# Side-chain replacements in an antibody against a DUF3052 protein

A helical leucine lay at the centre of the modelled binding site on the target, a DUF3052 domain-containing protein from Actinomycetes. Aromatic side chains of the starting antibody Fv gathered around it, with charged target residues nearby. Nothing was measured: all structures and effects described here came from computational prediction.

Target sequence: MDDPPADADIVDRAVTADVVLSFVTAAAQVPDRIAGNADTIFPASALWILWPRKATGHVSDVDENLIRETALGLGLVDVKVAAVDDDWSGLKLVWRKENRHR

Starting antibody: VH: EVQLVESGGGLVQPGGSLRLSCAASGYTFNKYFMNWVRQAPGKGLEWVGDIYFNSGFINYNQNFKDRFTISRDKSKNTAYLQMNSLRAEDTAVYYCARTSSPFKAFHGLAYWGQGTLVTVSS VL: DIQMTQSPSSLSASVGDRVTITCRASESITYRTYKFLNWFQQKPGKAPKLLIYSADKLQSGVPSRFSGSGSGTDFTLTISSLQPEDFATYYCHQSYGFPQAFGQGTKVEIK

This is the structural model for those sequences.
Amino acid sequence: MDDPPADADIVDRAVTADVVLSFVTAAAQVPDRIAGNADTIFPASALWILWPRKATGHVSDVDENLIRETALGLGLVDVKVAAVDDDWSGLKLVWRKENRHR
Amino acid sequence: EVQLVESGGGLVQPGGSLRLSCAASGYTFNKYFMNWVRQAPGKGLEWVGDIYFNSGFINYNQNFKDRFTISRDKSKNTAYLQMNSLRAEDTAVYYCARTSSPFKAFHGLAYWGQGTLVTVSS
Amino acid sequence: DIQMTQSPSSLSASVGDRVTITCRASESITYRTYKFLNWFQQKPGKAPKLLIYSADKLQSGVPSRFSGSGSGTDFTLTISSLQPEDFATYYCHQSYGFPQAFGQGTKVEIK
Repeated sequence: MDDPPADADIVDRAVTADVVLSFVTAAAQVPDRIAGNADTIFPASALWILWPRKATGHVSDVDENLIRETALGLGLVDVKVAAVDDDWSGLKLVWRKENRHR
Repeated sequence: EVQLVESGGGLVQPGGSLRLSCAASGYTFNKYFMNWVRQAPGKGLEWVGDIYFNSGFINYNQNFKDRFTISRDKSKNTAYLQMNSLRAEDTAVYYCARTSSPFKAFHGLAYWGQGTLVTVSS
Repeated sequence: DIQMTQSPSSLSASVGDRVTITCRASESITYRTYKFLNWFQQKPGKAPKLLIYSADKLQSGVPSRFSGSGSGTDFTLTISSLQPEDFATYYCHQSYGFPQAFGQGTKVEIK
């Protein structure tokens, strides 16, 4: 699934068979949300991190580079960015291929 | 000032166990990875694994995962390396090292302890 | 696993010489603009000291005679004018793939 599900609730987390959605509104939340879901998406599922969309006037200290850099530090990689809706941006994270064999 | 102090090294017989500690001070601990790196006498550096302090998320070098366990105690600001079924080849100085930045792995490991010597000998 | 190979394994040089050490990764350790290659200096009986991070960024407090370059799989550490205090072993390090890995080291001896 290349895009986050349209049925995601505004909560800190939503889960489907192959995708986890996690909503963040502050930079301080990003490390724990990614680390806390890393095992759940191993080896081939995806984590979407969603944050308030700045292009539509929302204010937050979360940005795409913060999420990407955090994911890279945990062994994951970003594979897609999307505007989820008018209020949310999203970054799709997966395990790097070389890290999928434990 | 960031300080890392390893302890718990010493002489142990083959097959024995030992727990190393890395006590950290001078920063907020929950945002960083603590790494264990070892160096056998006269040899190079070998990465053992790391732990994200806040959640306890761990990455292991698979060569050690069956005998070594990394953990931490947030209340004591301390990371641990539990070593079991020790062999002579595990003789080394064991360092802890903290990432330079919370998650920017491309910033390297700026902070190191002094190391603690583990000797595995009959 | 990503293997890191340094060259040369050792060298001797005089004070004032330009010294070059190379490091090769068995696969790319660059992602986008991020370069996961770091250089360390280690003196006998001491912990490693970070010199260069992100392939070419000088760590705070490190003399400007140290510099780094490279991307992808091939990286270089340069000491532009070797000083007596630069006698040490130098390690490259990759922090991209797990397990993280160090090169085997390059021992620099002052004549």

The prefixes H: and L: mark the antibody's heavy and light chains, each numbered sequentially, and unprefixed residues belong to the target. Each mutant was built from and compared with the current lead, initially the starting antibody.

## H:S55Y + L:Y31R + L:F36L

H:S55 grazed A35, L:F36 rested on L72, and L:Y31 lay against L72 and V77 while hydrogen-bonding to D78. Predicted binding was much weaker after their replacement. The mutant could not be placed reliably, perhaps because two rings around L72 had gone at once.

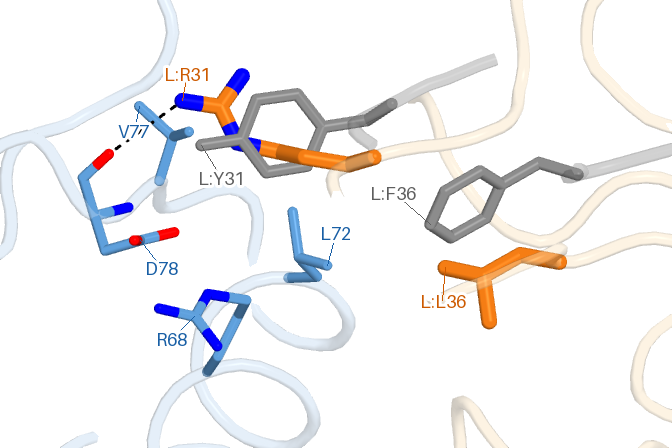
L:Y31R and L:F36L are shown near R68, L72, V77 and D78, with old side chains gray, new ones orange and target residues blue. Each close-up shows one of several predicted models, with close polar atoms joined by dashes; a bond that most other predictions lack is treated as absent in the text.

## H:F57Y + H:F103Y + L:Y96F

H:F57 touched A38, L74 and W95; H:F103 touched P31, T70 and L74; L:Y96 lay along R96. Although each replacement only added or removed a hydroxyl, together they caused a large predicted loss. No dependable structure emerged to show why.

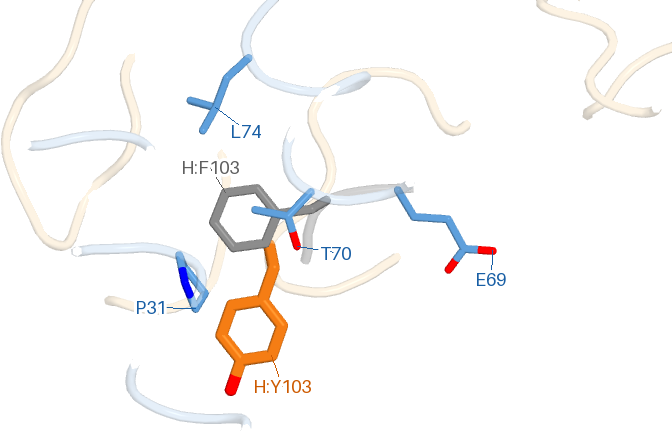
H:F103Y is overlaid on the current lead's pose beside P31, E69, T70 and L74.

## H:N54S + L:Y96R

H:N54 hydrogen-bonded to D32, while L:Y96 met R96 through packing and a backbone hydrogen bond. The modelled interaction got far weaker, and the mutant's position was uncertain. Repulsion between the new arginine and R96 was a plausible cause, though not an isolated one.

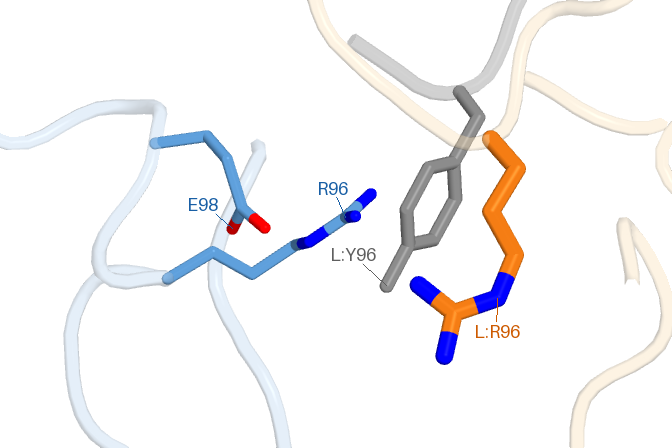
L:Y96R appears beside R96 and E98.

## L:R32Y + L:F36L

L:R32 formed a salt bridge with D78 while lying against the like-charged R68, and L:F36 contacted L72. Replacing both was predicted to be very harmful. No clear binding mode remained, suggesting that any relief of repulsion was outweighed by losing the salt bridge, the phenyl ring or both.

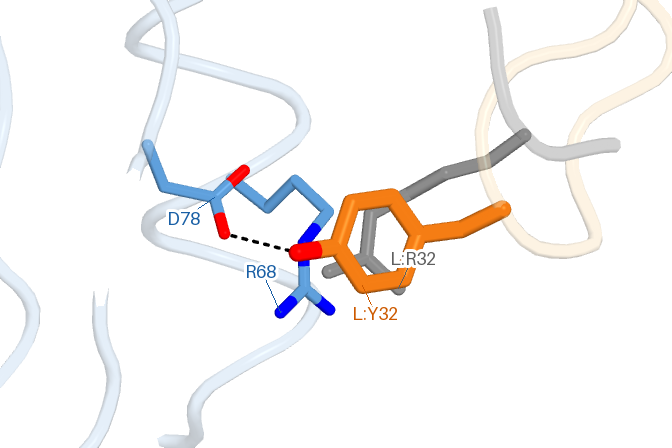
L:R32Y is drawn with R68 and D78.

## H:N54Y + L:R32S

Both original residues engaged aspartates, H:N54 bonding to D32 and L:R32 pairing with D78. Predicted affinity was much lower for this mutant. Its pose was unresolved, possibly because polar anchors had been removed from two separate parts of the site.

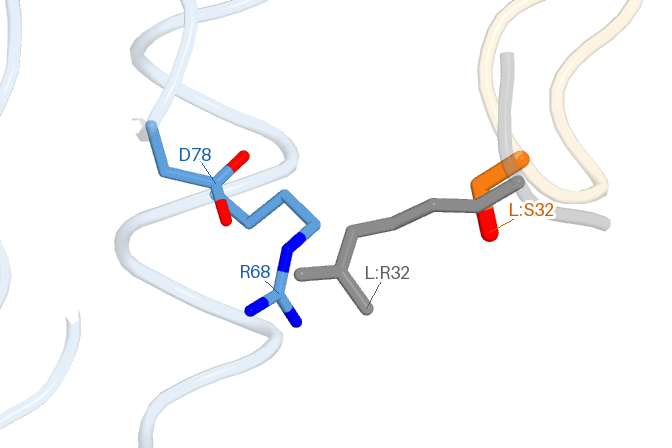
L:R32S is shown next to R68 and D78.

## H:F57W + L:Y34Q

H:F57 sat against A38, L74 and W95, while L:Y34 spanned R68, E69 and L72 and hydrogen-bonded to E69. The result was a large predicted loss, with no trustworthy complex. Glutamine may have lacked tyrosine's broad packing face, or tryptophan may have been too bulky.

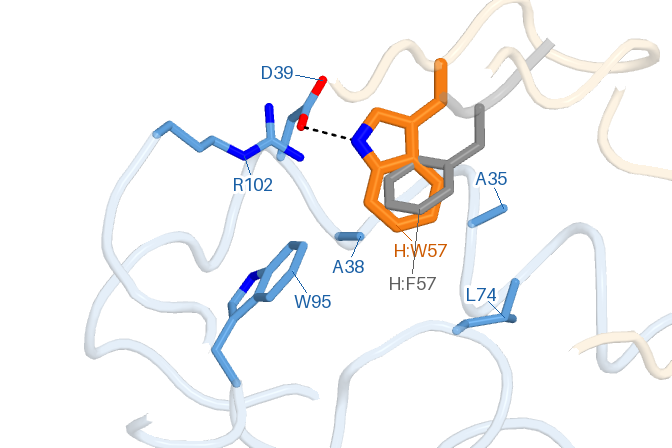
H:F57W appears among A35, A38, D39, L74, W95 and R102.

## L:Y96W + L:G97A

L:Y96 leaned on R96 and made a backbone hydrogen bond with it, whereas L:G97 only brushed it. Predicted binding was stronger, and this mutant became the current lead.

L:W96 kept the R96 interactions, reached L72 and hydrogen-bonded to E98, while L:A97 lightly touched E98 and N99. The indole's larger surface and NH donor probably suited this mixed patch. Alanine may also have steadied the loop, since it allows fewer backbone shapes than glycine.

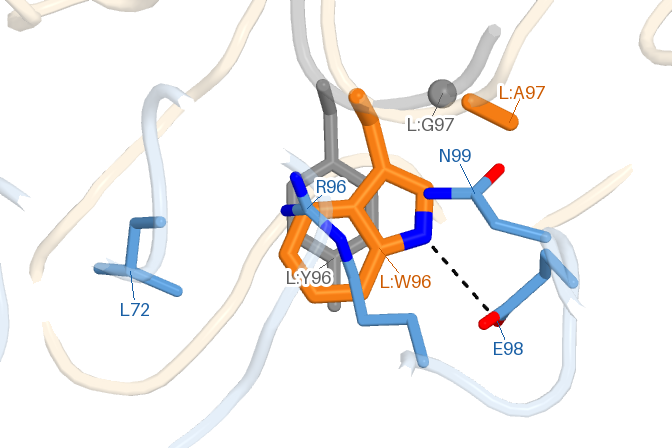
L:Y96W and L:G97A are shown with L72, R96, E98 and N99.

## H:H107E + L:W96Y

H:H107 had no consistent target contact, while L:W96 engaged L72, R96 and E98. The modelled interaction got much weaker.

Tyrosine retained R96 and touched E98, but lost L72 and the E98 hydrogen bond. The heavy chain gained contacts with R102 while giving up A38 and its hydrogen bonds to D32. H:E107 made no lasting contact either, so any effect of its charge was presumably indirect.

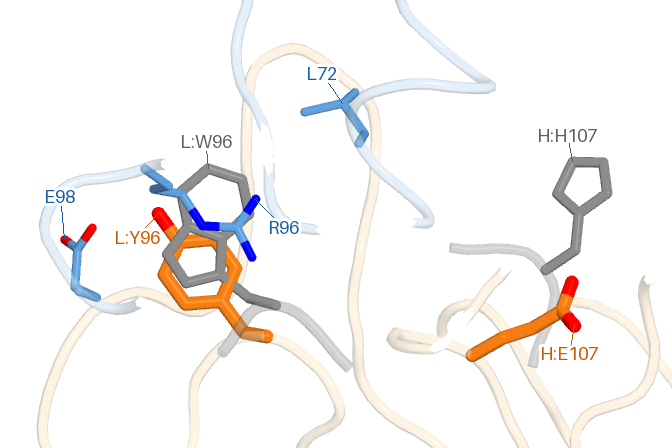
L:W96Y and H:H107E are drawn with L72, R96 and E98.

## H:L109M + L:W96Y

Here the tryptophan beside L72, R96 and E98 was replaced along with H:L109, which had no stable target partner. Predicted affinity was lower. Methionine found no partner either, tyrosine again lacked the L72 contact and E98 hydrogen bond, and L:F98 left L74. The recurring loss pointed toward tryptophan's value, without isolating it.

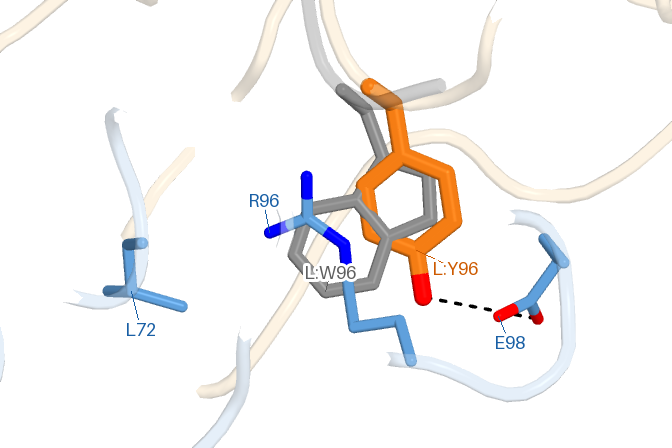
L:W96Y is seen against L72, R96 and E98.

## L:W96S + L:F98S

Alongside L:W96 and its contacts with L72, R96 and E98, L:F98 covered L74, G75 and N99. Changing both to serine brought a large predicted loss. No convincing arrangement was found, probably because such small polar side chains could not replace the packing of two rings.

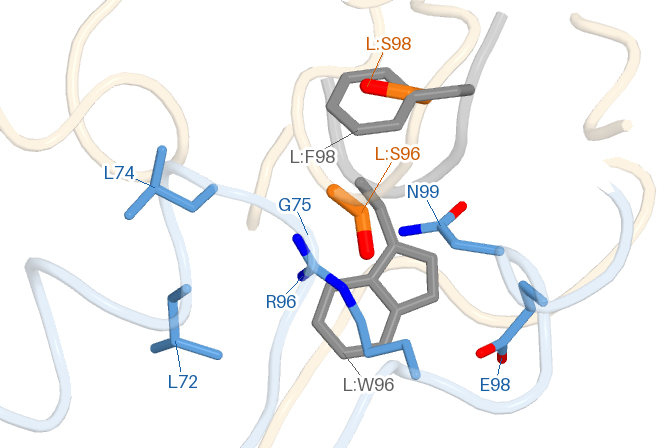
L:W96S and L:F98S are superimposed on the current lead's pose near L72, L74, G75, R96, E98 and N99.

## H:Y52W + L:F36S

H:Y52 hydrogen-bonded to D32 and touched A35, while L:F36 met L72. This pair was predicted to be harmful.

Tryptophan kept only A35, and serine made no steady contact. H:N54 also lost D32, and H:F57 lost A38 and L74. New heavy-chain contacts with R102 apparently could not make up for the missing hydrogen bonds and nonpolar packing.

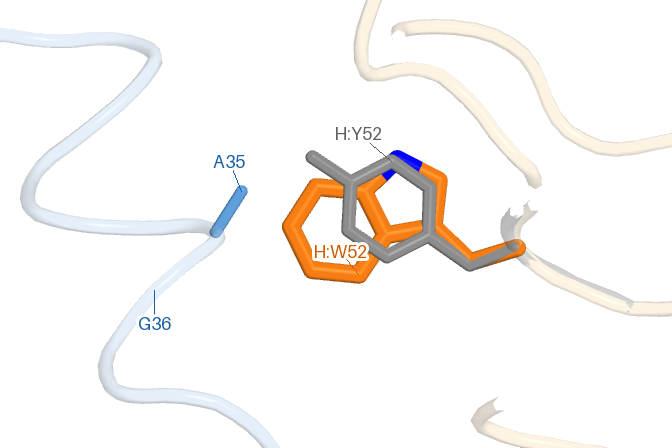
H:Y52W is shown near A35 and G36, with the current lead laid onto the mutant's pose.

## H:S55T + H:F57L + H:F103Y

H:S55 scarcely reached A35, H:F57 contacted A38, L74 and W95, and H:F103 contacted P31, T70 and L74. The modelled interaction got stronger, making this mutant the current lead.

Threonine pressed against D32 and A35, leucine against A35 and A38, and tyrosine against P31 and L66. H:K31 gained a salt bridge to D32 and H:Y52 reached P31, although L:F98 left L74. A closer fit along the helix bearing D32 was the likely benefit. H:F103Y had also been part of an earlier large loss, illustrating why a combined result cannot be assigned to each member.

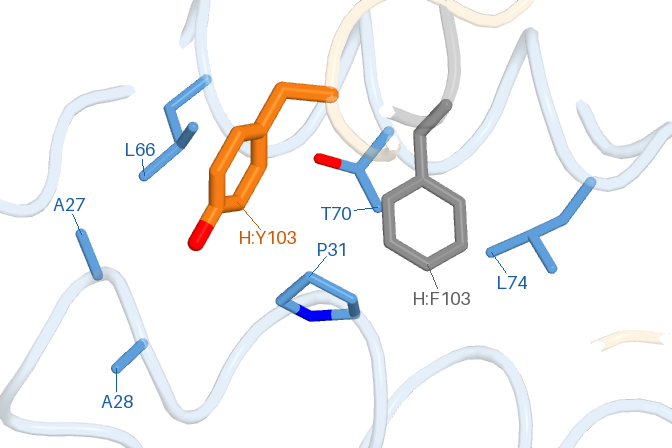
H:F103Y appears with A27, A28, P31, L66, T70 and L74.

## H:Y52F + H:N54P + L:Y31N

H:Y52 and H:N54 both hydrogen-bonded to D32, and L:Y31 engaged L72, V77 and D78. Predicted binding was far weaker, with no reliable placement. Neither phenylalanine nor proline can donate a hydrogen bond, so D32 probably lost partners just as asparagine reduced the packing near L72.

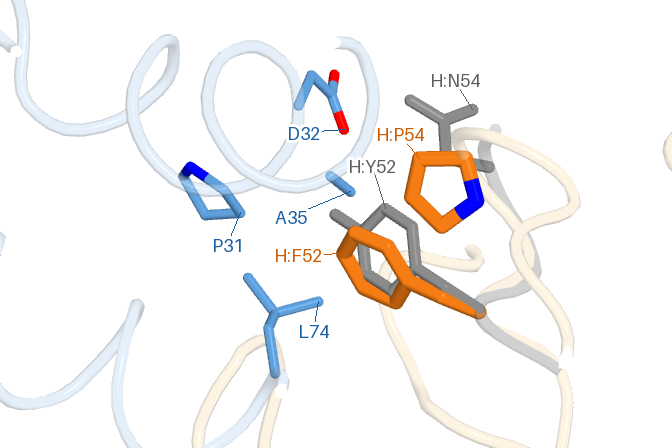
H:Y52F and H:N54P are overlaid on the current lead's pose beside P31, D32, A35 and L74.

## H:N54S + H:A105P

H:N54 touched and hydrogen-bonded to D32, while H:A105 rested on G73. Their replacement gave a predicted gain and was carried forward in the current lead.

Serine preserved the hydrogen bond, and proline covered E69 and L72 as well as G73. The proline ring plausibly added packing while stiffening its loop. Serine's acceptance here also cast more suspicion on L:Y96R, its partner in an earlier loss.

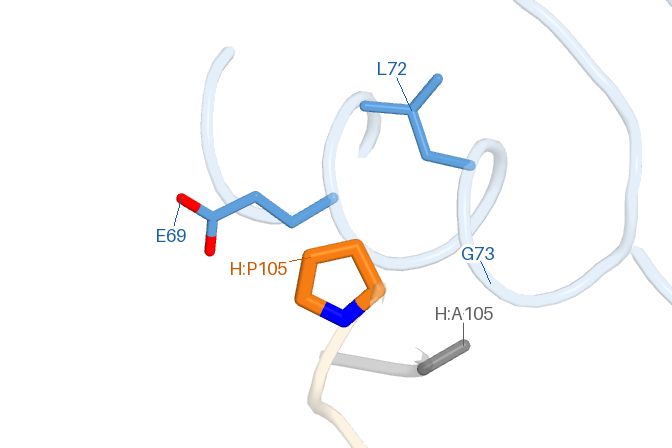
H:A105P is drawn against E69, L72 and G73.

## H:L57Y + L:W96Y

H:L57 contacted A35 and A38, while L:W96 lay against R96 and E98 with a hydrogen bond to each. Predicted affinity was much lower.

H:Y57 touched A38 and L74 and hydrogen-bonded to D39, but both it and H:T55 lost A35. L:Y96 lacked the E98 hydrogen bond, L:A97 left E98, and H:P105 left E69. These losses seemingly outweighed the new contacts, including those of H:K31 with A28 and H:K104 with E69.

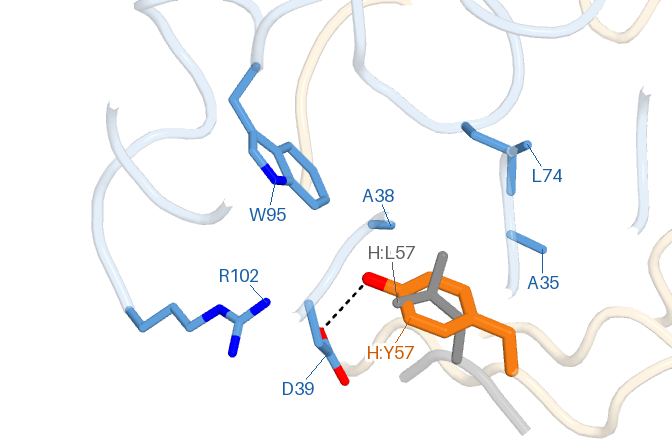
H:L57Y is shown among A35, A38, D39, L74, W95 and R102.

## The final design and what the predictions favored

The best design combined H:N54S + H:S55T + H:F57L + H:F103Y + H:A105P + L:Y96W + L:G97A. Its interface was modelled with confidence, and its predicted binding was far stronger than that of the starting antibody.

Final sequence: VH: EVQLVESGGGLVQPGGSLRLSCAASGYTFNKYFMNWVRQAPGKGLEWVGDIYFSTGLINYNQNFKDRFTISRDKSKNTAYLQMNSLRAEDTAVYYCARTSSPYKPFHGLAYWGQGTLVTVSS VL: DIQMTQSPSSLSASVGDRVTITCRASESITYRTYKFLNWFQQKPGKAPKLLIYSADKLQSGVPSRFSGSGSGTDFTLTISSLQPEDFATYYCHQSWAFPQAFGQGTKVEIK

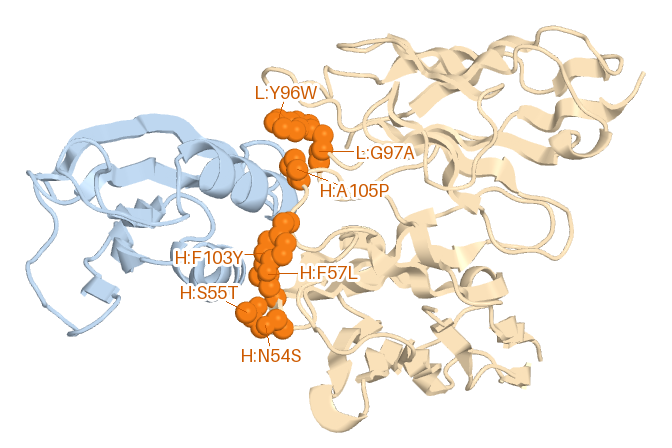
The final complex shows the target in pale blue and the antibody in pale orange, with changed side chains as orange spheres.

On the heavy chain, the predictions favored hydrogen-bond donors at H:52 and H:54 and a positive charge at H:31, all directed at D32. Modestly sized threonine and leucine at H:55 and H:57 fitted the surface around A35 and A38. Tyrosine at H:103 covered P31, phenylalanine at H:33 covered L74, and proline at H:105 spanned E69, L72 and G73.

On the light chain, they favored aromatic rings at L:31, L:34 and L:36 around L72, with arginine at L:32 pairing with D78. Tryptophan at L:96 served R96 and E98, followed by alanine at L:97 and a phenyl ring at L:98 against G75 and N99.

The predictions argued against shrinking these rings, removing the partners of D32 or D78, placing a positive charge beside R96, or putting tyrosine or tryptophan at H:57. Because every mutant carried several replacements, each preference for a single position remained an inference.